Target, a DUF4936 domain-containing protein from unclassified Burkholderiales: MFIYFRLTGSRATEALQRLGAMQADLRARHPGLTARLLARTDSQDSTEPTWMEVYEHAHGLSEAFLADLRAAVQALPAGLIGPRHTESFAEFRLPTGHAT

Starting nanobody: EVQLVESGGGLVQPGGSLRLSCAASGFTSDFYYMAWFRQAPGKEREGVSGIESRGGSTYYADSVKGRFTISSDNAKNTVYLQMNSLRPEDTAVYYCARFVLEELGGLIELGGTYWGKGTLVTVSS

Predicted starting complex, target first:
């Protein structure tokens, strides 16, 4: 699951601390969770950089995890990050070589 | 094996100055964001200032703009916070944090977060 958003550059230091702590807590509560925080390199000098969260689990993301993520995001200070845009991807399967 | 050590805290009168140092050791990457945070008794930890290792871009919280200056000495692996015109409200434990960064083809990833143990700054008459 990929989630991208923009934020005000003046809040980036607070956002690093808060999102880093949020992801550490989610990893502790959900064994085997991959949680990553990234930024686009072409937005580093922007007053509104673009960041991305990545969440993965070998058995898929549970409803319990999704509920915990929603609650953790709602607990962030208002306006710390912009609207979050969620994209979900499945593992890439080649339909020709292995479909038989 | 990685370590961040703050120094330079102490007791100072209002209007005085202090310079905090954050010495880093054991880190293998020179791509990072270093920031100073502070925590007063009974309050949440808050961001004060930060500096990027590449390009030297700086950040300041509104409450410290014009009074505090962040800088780095790459030869000493040390980041400084020059604090001028200190106020009683600046009284806190000051922490340095290093956000280790990794470049990944068009993306920058937060690879790890490291904290020092803190240094106390007391601004009082």
């Amino acid at each position: 699951m990929f989630i991208y958003f923009r934020l005000t550059g003046s809040r980036a230091t607070e956002a690093l601390q808060r999102l880093g702590a949020m992801q550490a807590d989610l990893r502790a509560r959900h064994p085997g969770l991959t949680a990553r925080l990234l930024a686009r390199t072409d937005s580093q000098d922007s007053t509104e950089p673009t960041w991305m969260e990545v969440y993965e689990h070998a058995h898929g993301l549970s409803e319990a995890f999704l509920a915990d993520l929603r609650a953790a995001v709602q607990a962030l200070p208002a306006g710390l990050i912009g609207p979050r845009h969620t994209e979900s991807f499945a593992e890439f399967r080649l339909p020709t070589g292995h479909a038989t | 094996e990685v370590q961040l050590v703050e120094s330079g805290g102490g007791l100072v009168q209002p209007g005085g100055s202090l310079r905090l140092s954050c010495a880093a050791s054991g880190f293998t990457s020179d791509f990072y964001y270093m920031a100073w945070f502070r925590q007063a008794p009974g309050k949440e930890r808050e961001g004060v200032s930060g500096i990027e290792s590449r390009g030297g871009s700086t950040y300041y919280a509104d409450s410290v703009k014009g009074r505090f200056t962040i800088s780095s000495d790459n030869a000493k692996n040390t980041v400084y916070l020059q604090m001028n015109s200190l106020r009683p409200e600046d009284t806190a434990v000051y922490y340095c944090a290093r956000f280790v960064l990794e470049e990944l083809g068009g993306l920058i990833e937060l690879g790890g977060t490291y904290w020092g143990k803190g240094t106390l700054v007391t601004v009082s008459s």

The site has a helical side, including target Thr13, Leu16 and Gln17, and a strand running from target Arg36 to Arg40. Binder Tyr33, Phe37 and Phe99 rest on the helix, while CDR3 follows the strand. Numbering is sequential along each chain, with no antibody scheme.

All structures and binding effects here are computed, and none has been tested experimentally. Each variant is built on and compared with the incumbent, the best design so far.

## Variant 1

Is Leu107Trp beneficial, detrimental or neutral?

Prediction: Strongly detrimental. In CDR3, Leu107 packs against target Leu38 and Arg40. With tryptophan, no reliable binding pose emerges, so the larger ring may be hard to accommodate in this background.

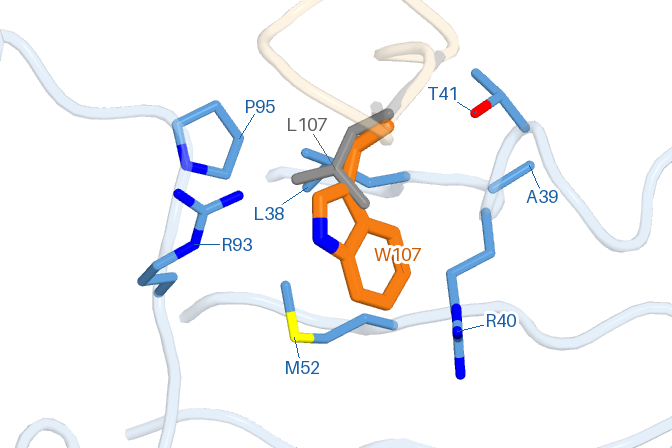
Leu107Trp near target Leu38 and Arg40, with the old side chain gray, the new one orange and target residues blue. Each close-up shows one of several predicted models, with close polar atoms joined by dashes; only those that persist from model to model count as bonds in the text.

## Variant 2

Only variants that improve binding fit the budget. Does Glu103Pro with Glu109Arg and Leu110Arg qualify?

Prediction: It doesn't; binding drops sharply, leaving no dependable pose. Within CDR3, Glu103 has no stable contact, but Glu109 forms a salt bridge with target Arg36 and Leu110 packs on target Leu37. Charge repulsion or lost hydrophobic packing could be responsible.

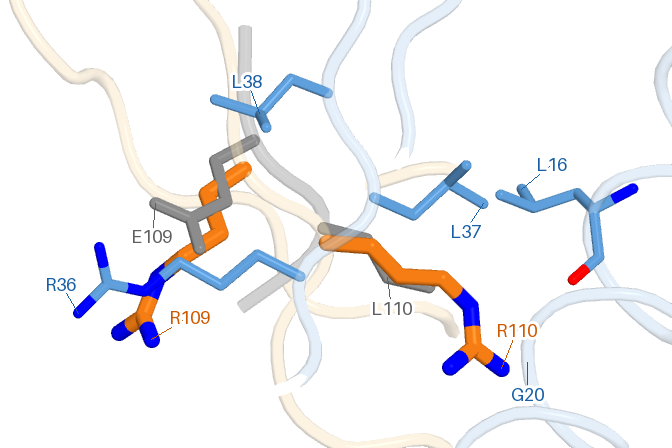
Glu109Arg and Leu110Arg near target Arg36, Leu37 and Leu38.

## Variant 3

What does Ala35Asn do to binding?

Prediction: It weakens binding greatly, and the pose becomes uncertain. Ala35 in CDR1 only grazes target Thr13, so contacts explain little. A larger, polar side chain may disturb the nanobody's own packing.

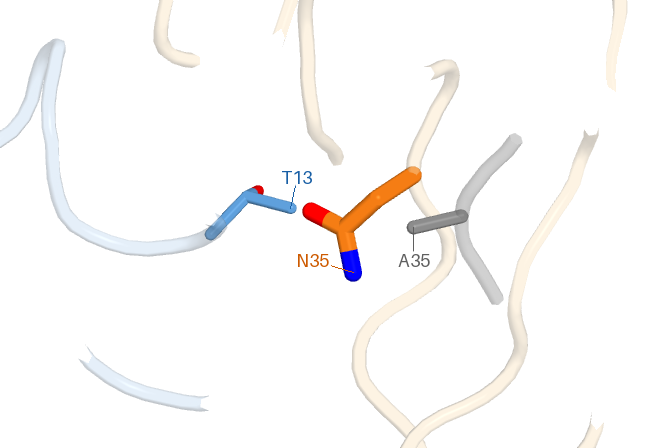
Ala35Asn beside target Thr13.

## Variant 4

Would Leu107Ile bind less well than the incumbent?

Prediction: Yes, far less well, with no trustworthy pose. Isoleucine is as hydrophobic as leucine but branches nearer the backbone, suggesting that shape matters against target Leu38 and Arg40.

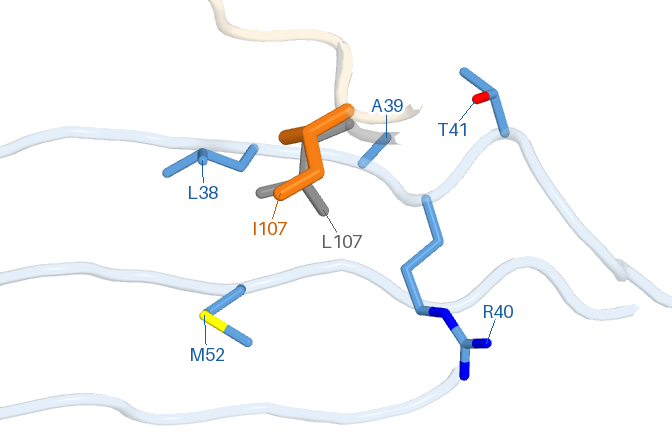
Leu107Ile near target Leu38 and Arg40.

## Variant 5

Which label suits Tyr59Arg, Leu104Asn and Leu107Trp together: beneficial, detrimental or neutral?

Prediction: Beneficial, making this the incumbent. In CDR2, Tyr59 packs on target Ser10 and Thr13, whereas Arg59 packs on target Ala12 and hydrogen-bonds to the backbone of target Gly9. Position 104 stays peripheral. Trp107 keeps leucine's partners and adds target Ala39 and Met52. Since tryptophan alone is unfavorable, its value apparently depends on one or both accompanying mutations.

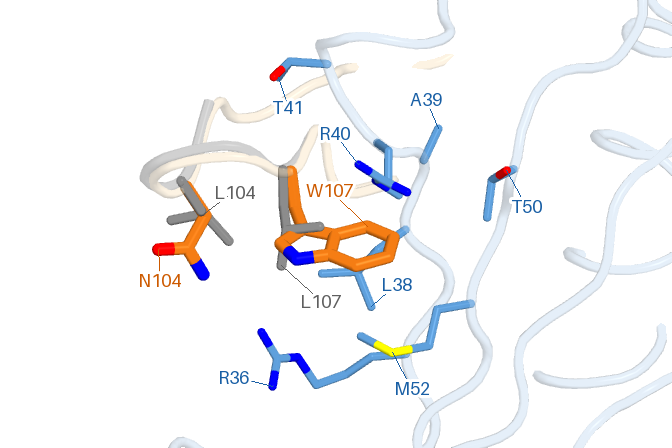
Leu107Trp and Leu104Asn near target Arg36, Leu38, Arg40 and Met52.

## Variant 6

Does Tyr33His earn a place in a budget reserved for better binders?

Prediction: It doesn't; binding falls steeply. Tyr33 in CDR1 hydrogen-bonds to target Thr13 and packs on it and target Leu16. Histidine holds no lasting contact, the pose shifts, and binder Arg59 loses its bond to target Gly9. Tyrosine's longer reach probably helps seat the nanobody.

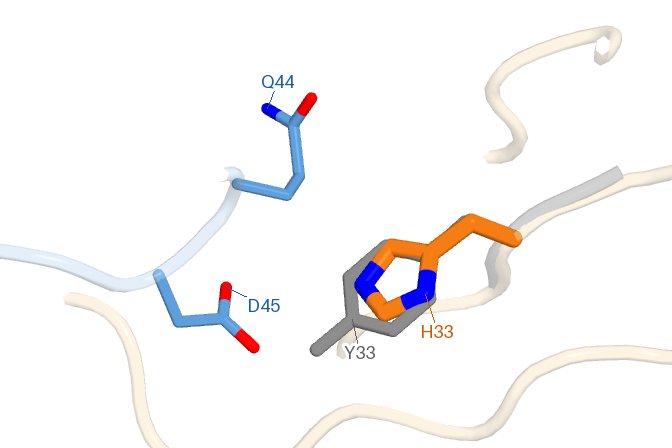
Tyr33His near target Gln44 and Asp45, with the old binder laid onto the new pose.

## Variant 7

How do Phe99Tyr, Trp107Phe and Ile108Ser affect binding?

Prediction: They weaken it severely, and no credible pose remains. In CDR3, Phe99 packs on target Leu16 and Gln17, Trp107 covers the strand, and Ile108 lies against target Thr41 and Gln44. Added polarity or reduced bulk could spoil this packing.

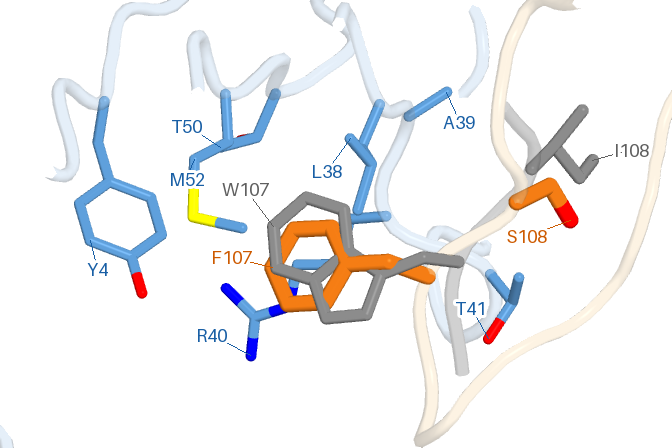
Trp107Phe and Ile108Ser near target Leu38, Thr41 and Met52.

## Variant 8

Would Thr113Asp bind the target less well than the incumbent?

Prediction: No, it would bind better, and it becomes the incumbent. Neither residue at this CDR3 position keeps a target contact. Elsewhere, binder Arg45, Glu52 and Asp62 gain hydrogen bonds to target Arg18, Gln44 and Ser10, respectively. The benefit seems indirect, perhaps through loop positioning or overall charge.

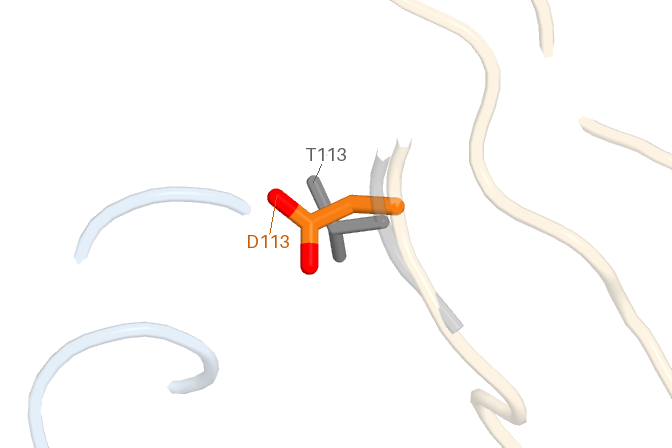
Thr113Asp, with no target residue near enough to draw.

## Variant 9

Are Tyr33Leu, Glu52Met and Trp107Leu collectively beneficial, detrimental or neutral?

Prediction: Highly detrimental. Leu33 only brushes the helix, and methionine in CDR2 forfeits Glu52's hydrogen bond to target Gln44. Leu107 gains a backbone hydrogen bond to target Thr41 but covers less surface, no longer reaching target Met52. Any of these losses may contribute.

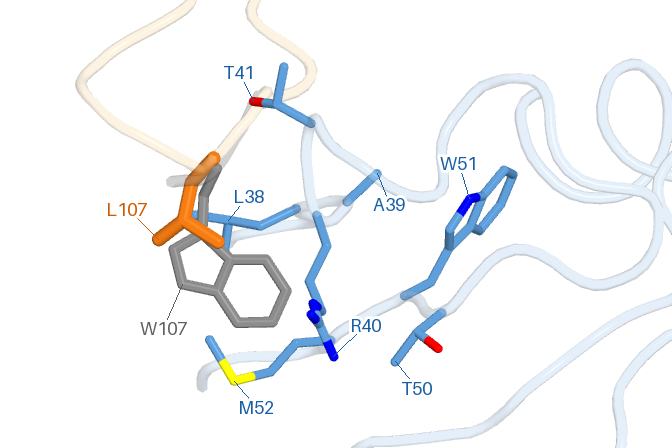
Trp107Leu near target Leu38, Arg40, Thr41 and Met52.

## Variant 10

If only improvements are funded, does Ser57Leu with Arg59Ile and Trp107Phe qualify?

Prediction: It doesn't; binding goes down substantially. Leu57 in CDR2 loses serine's hydrogen bond to target Asp45. Ile59 packs on target Ser10 but gives up arginine's bonds, now to the backbone of target Gln44 and Ser46. Phe107 covers less than tryptophan. Hydrophobic side chains seem poorly suited to the polar patch facing CDR2, though their effect is not isolated.

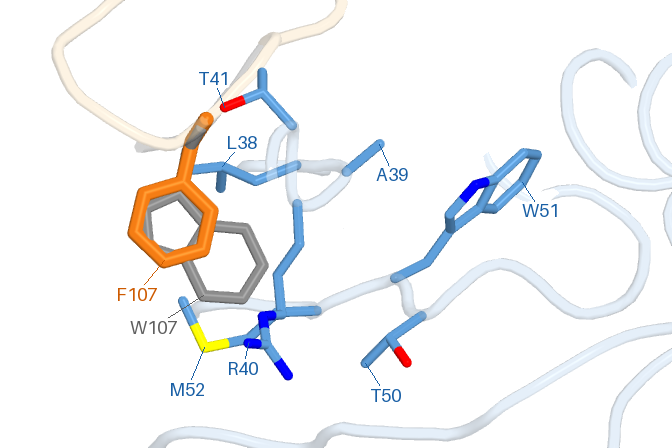
Trp107Phe near target Leu38, Arg40 and Met52.

## Variant 11

What do Arg59Gly, Gly106Ser and Leu110Glu do to binding?

Prediction: They weaken it markedly, leaving the pose unresolved. Glycine removes Arg59's hydrogen-bonding side chain. Serine may constrain CDR3 where Gly106 bonds to target Thr41, and glutamate puts charge where Leu110 meets the hydrophobic target Leu16 and Leu37.

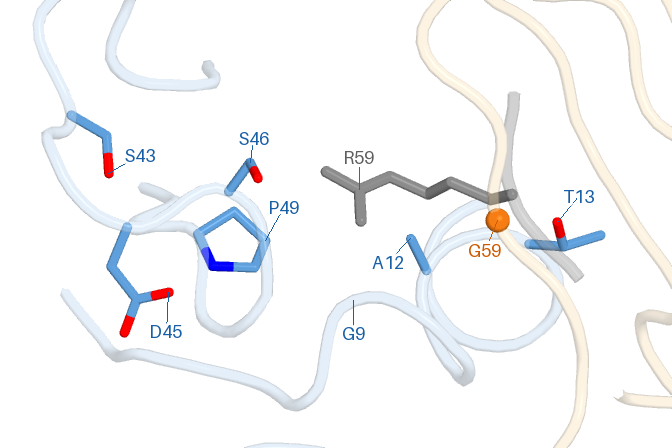
Arg59Gly near target Gly9, Ala12 and Ser46.

## Variant 12

Would Ser57Arg, Asn104Arg and Gly111Leu together bind less well than the incumbent?

Prediction: No, they would bind better, and all are carried forward. Arg57 replaces serine's hydrogen bond to target Asp45 with a salt bridge and packs on target Gln44. Arg104 and Leu111 make no persistent contact. Binder Glu103 gains a hydrogen bond to target Thr41, while binder Glu52 and Ile108 leave target Gln44. Charge pairing is a plausible cause, but no variant tests it alone.

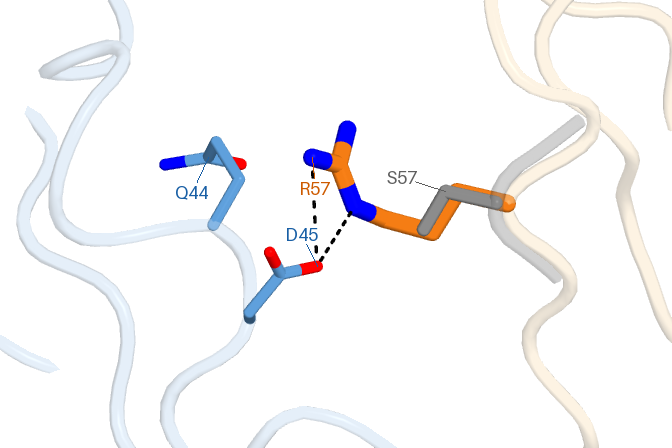
Ser57Arg beside target Gln44 and Asp45.

## Variant 13

Is the combination of Phe99Tyr, Gly106Asp and Glu109Thr beneficial, detrimental or neutral?

Prediction: Very detrimental. Tyr99 loses packing on target Gln17, and Thr109 cannot keep the salt bridge to target Arg36. Asp106 preserves glycine's backbone bonds to target Thr41. Binder Tyr33 and Leu110 also lose some helix packing, suggesting that the disturbance spreads.

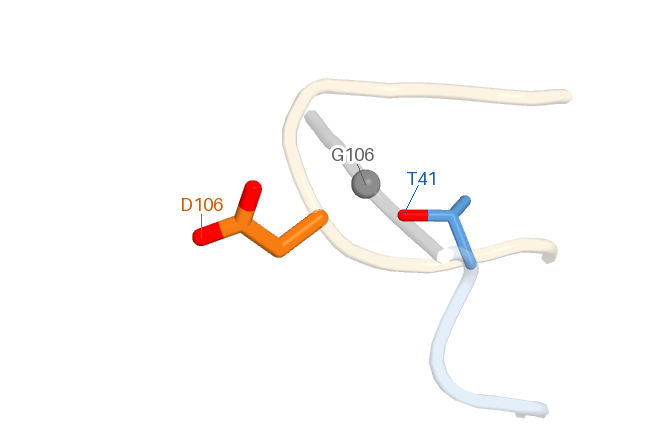
Gly106Asp beside target Thr41.

## Variant 14

Does Arg57Asn with Arg59Ser and Ile108Val make the cut on a budget for improvements only?

Prediction: It doesn't; binding declines heavily. The shorter Asn57 and Ser59 lose the arginines' interactions with target Asp45 and Gln44. Val108 retains isoleucine's backbone bond to target Ala39 and packing on target Thr41, so the CDR2 mutations are the likelier cause.

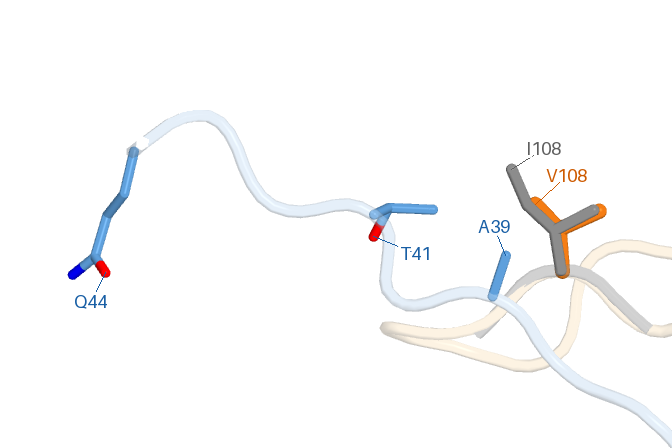
Ile108Val near target Ala39, Thr41 and Gln44.

## Variant 15

What effect does Arg59Thr have on binding?

Prediction: It weakens binding. Threonine hydrogen-bonds to target Thr13 but gives up arginine's packing on target Ala12 and bonds to target Gln44. Binder Arg45 also loses its backbone bond to target Arg18. This single mutation suggests that arginine's long, hydrogen-donating side chain matters here.

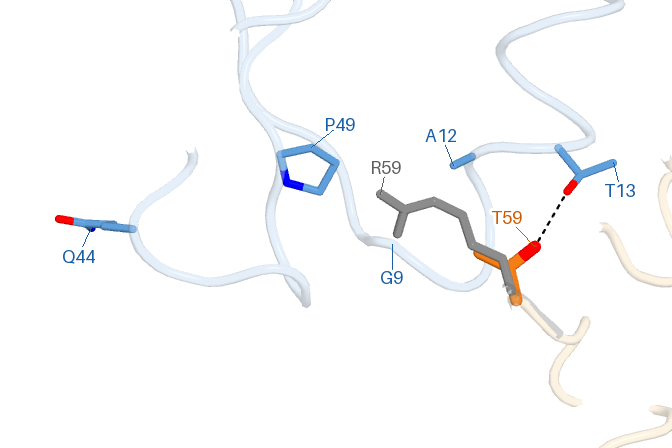
Arg59Thr near target Ala12, Thr13 and Gln44.

## Variant 16

Would the variant with Tyr33Leu, Arg59Tyr and Trp107Leu bind less well than the incumbent?

Prediction: Yes, much less well. Leu33 and Tyr59 merely skim the helix, losing hydrogen bonds to target Thr13 and Gln44, respectively. Leu107 bonds through its backbone to target Thr41 but lets go of target Ala39 and Met52. The damage is probably shared.

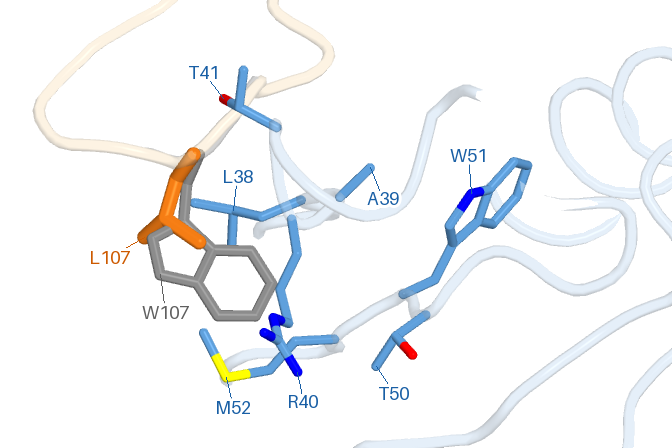
Trp107Leu near target Ala39, Thr41 and Met52.

## What the target wants

Variant 12 is the best overall, predicted to bind far better than the start, with a confidently modeled interface. It carries Ser57Arg, Tyr59Arg, Leu104Arg, Leu107Trp, Gly111Leu and Thr113Asp.

Final sequence: EVQLVESGGGLVQPGGSLRLSCAASGFTSDFYYMAWFRQAPGKEREGVSGIESRGGRTRYADSVKGRFTISSDNAKNTVYLQMNSLRPEDTAVYYCARFVLEERGGWIELLGDYWGKGTLVTVSS

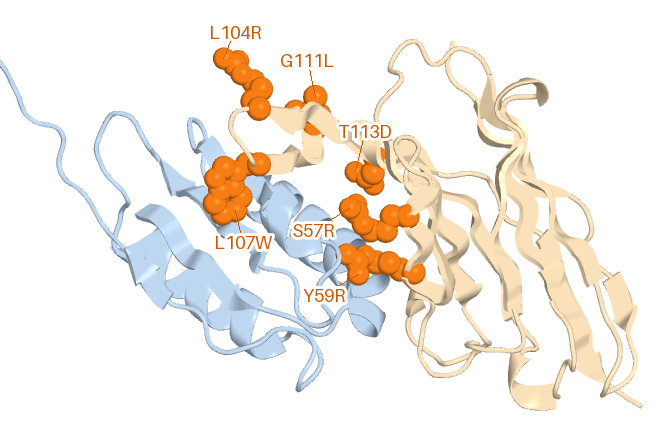
The final complex, with the target pale blue, the binder pale orange and side chains that differ from the start as orange spheres.

The predictions favor a CDR3 whose backbone at Gly106, Ile108 and Leu110 pairs with target Thr41, Ala39 and Leu37. Along that stretch, they favor hydrophobic side chains at binder positions 108 and 110, an acid at 109 facing target Arg36, and tryptophan at 107, though only alongside other mutations.

Against the helix, they favor binder Tyr33 and Phe99, with a small residue at 35. In CDR2, they favor long, positive side chains at 57 and 59 reaching target Asp45 and Gln44. Binder Asp113 appears to help without touching the target.

Single mutations argue against His33, Asn35, Ile107 and Thr59 in the backgrounds tried. Evidence from combinations, which is less direct, discourages hydrophobic replacements in CDR2, charge at binder position 110, and removing the acid at 109.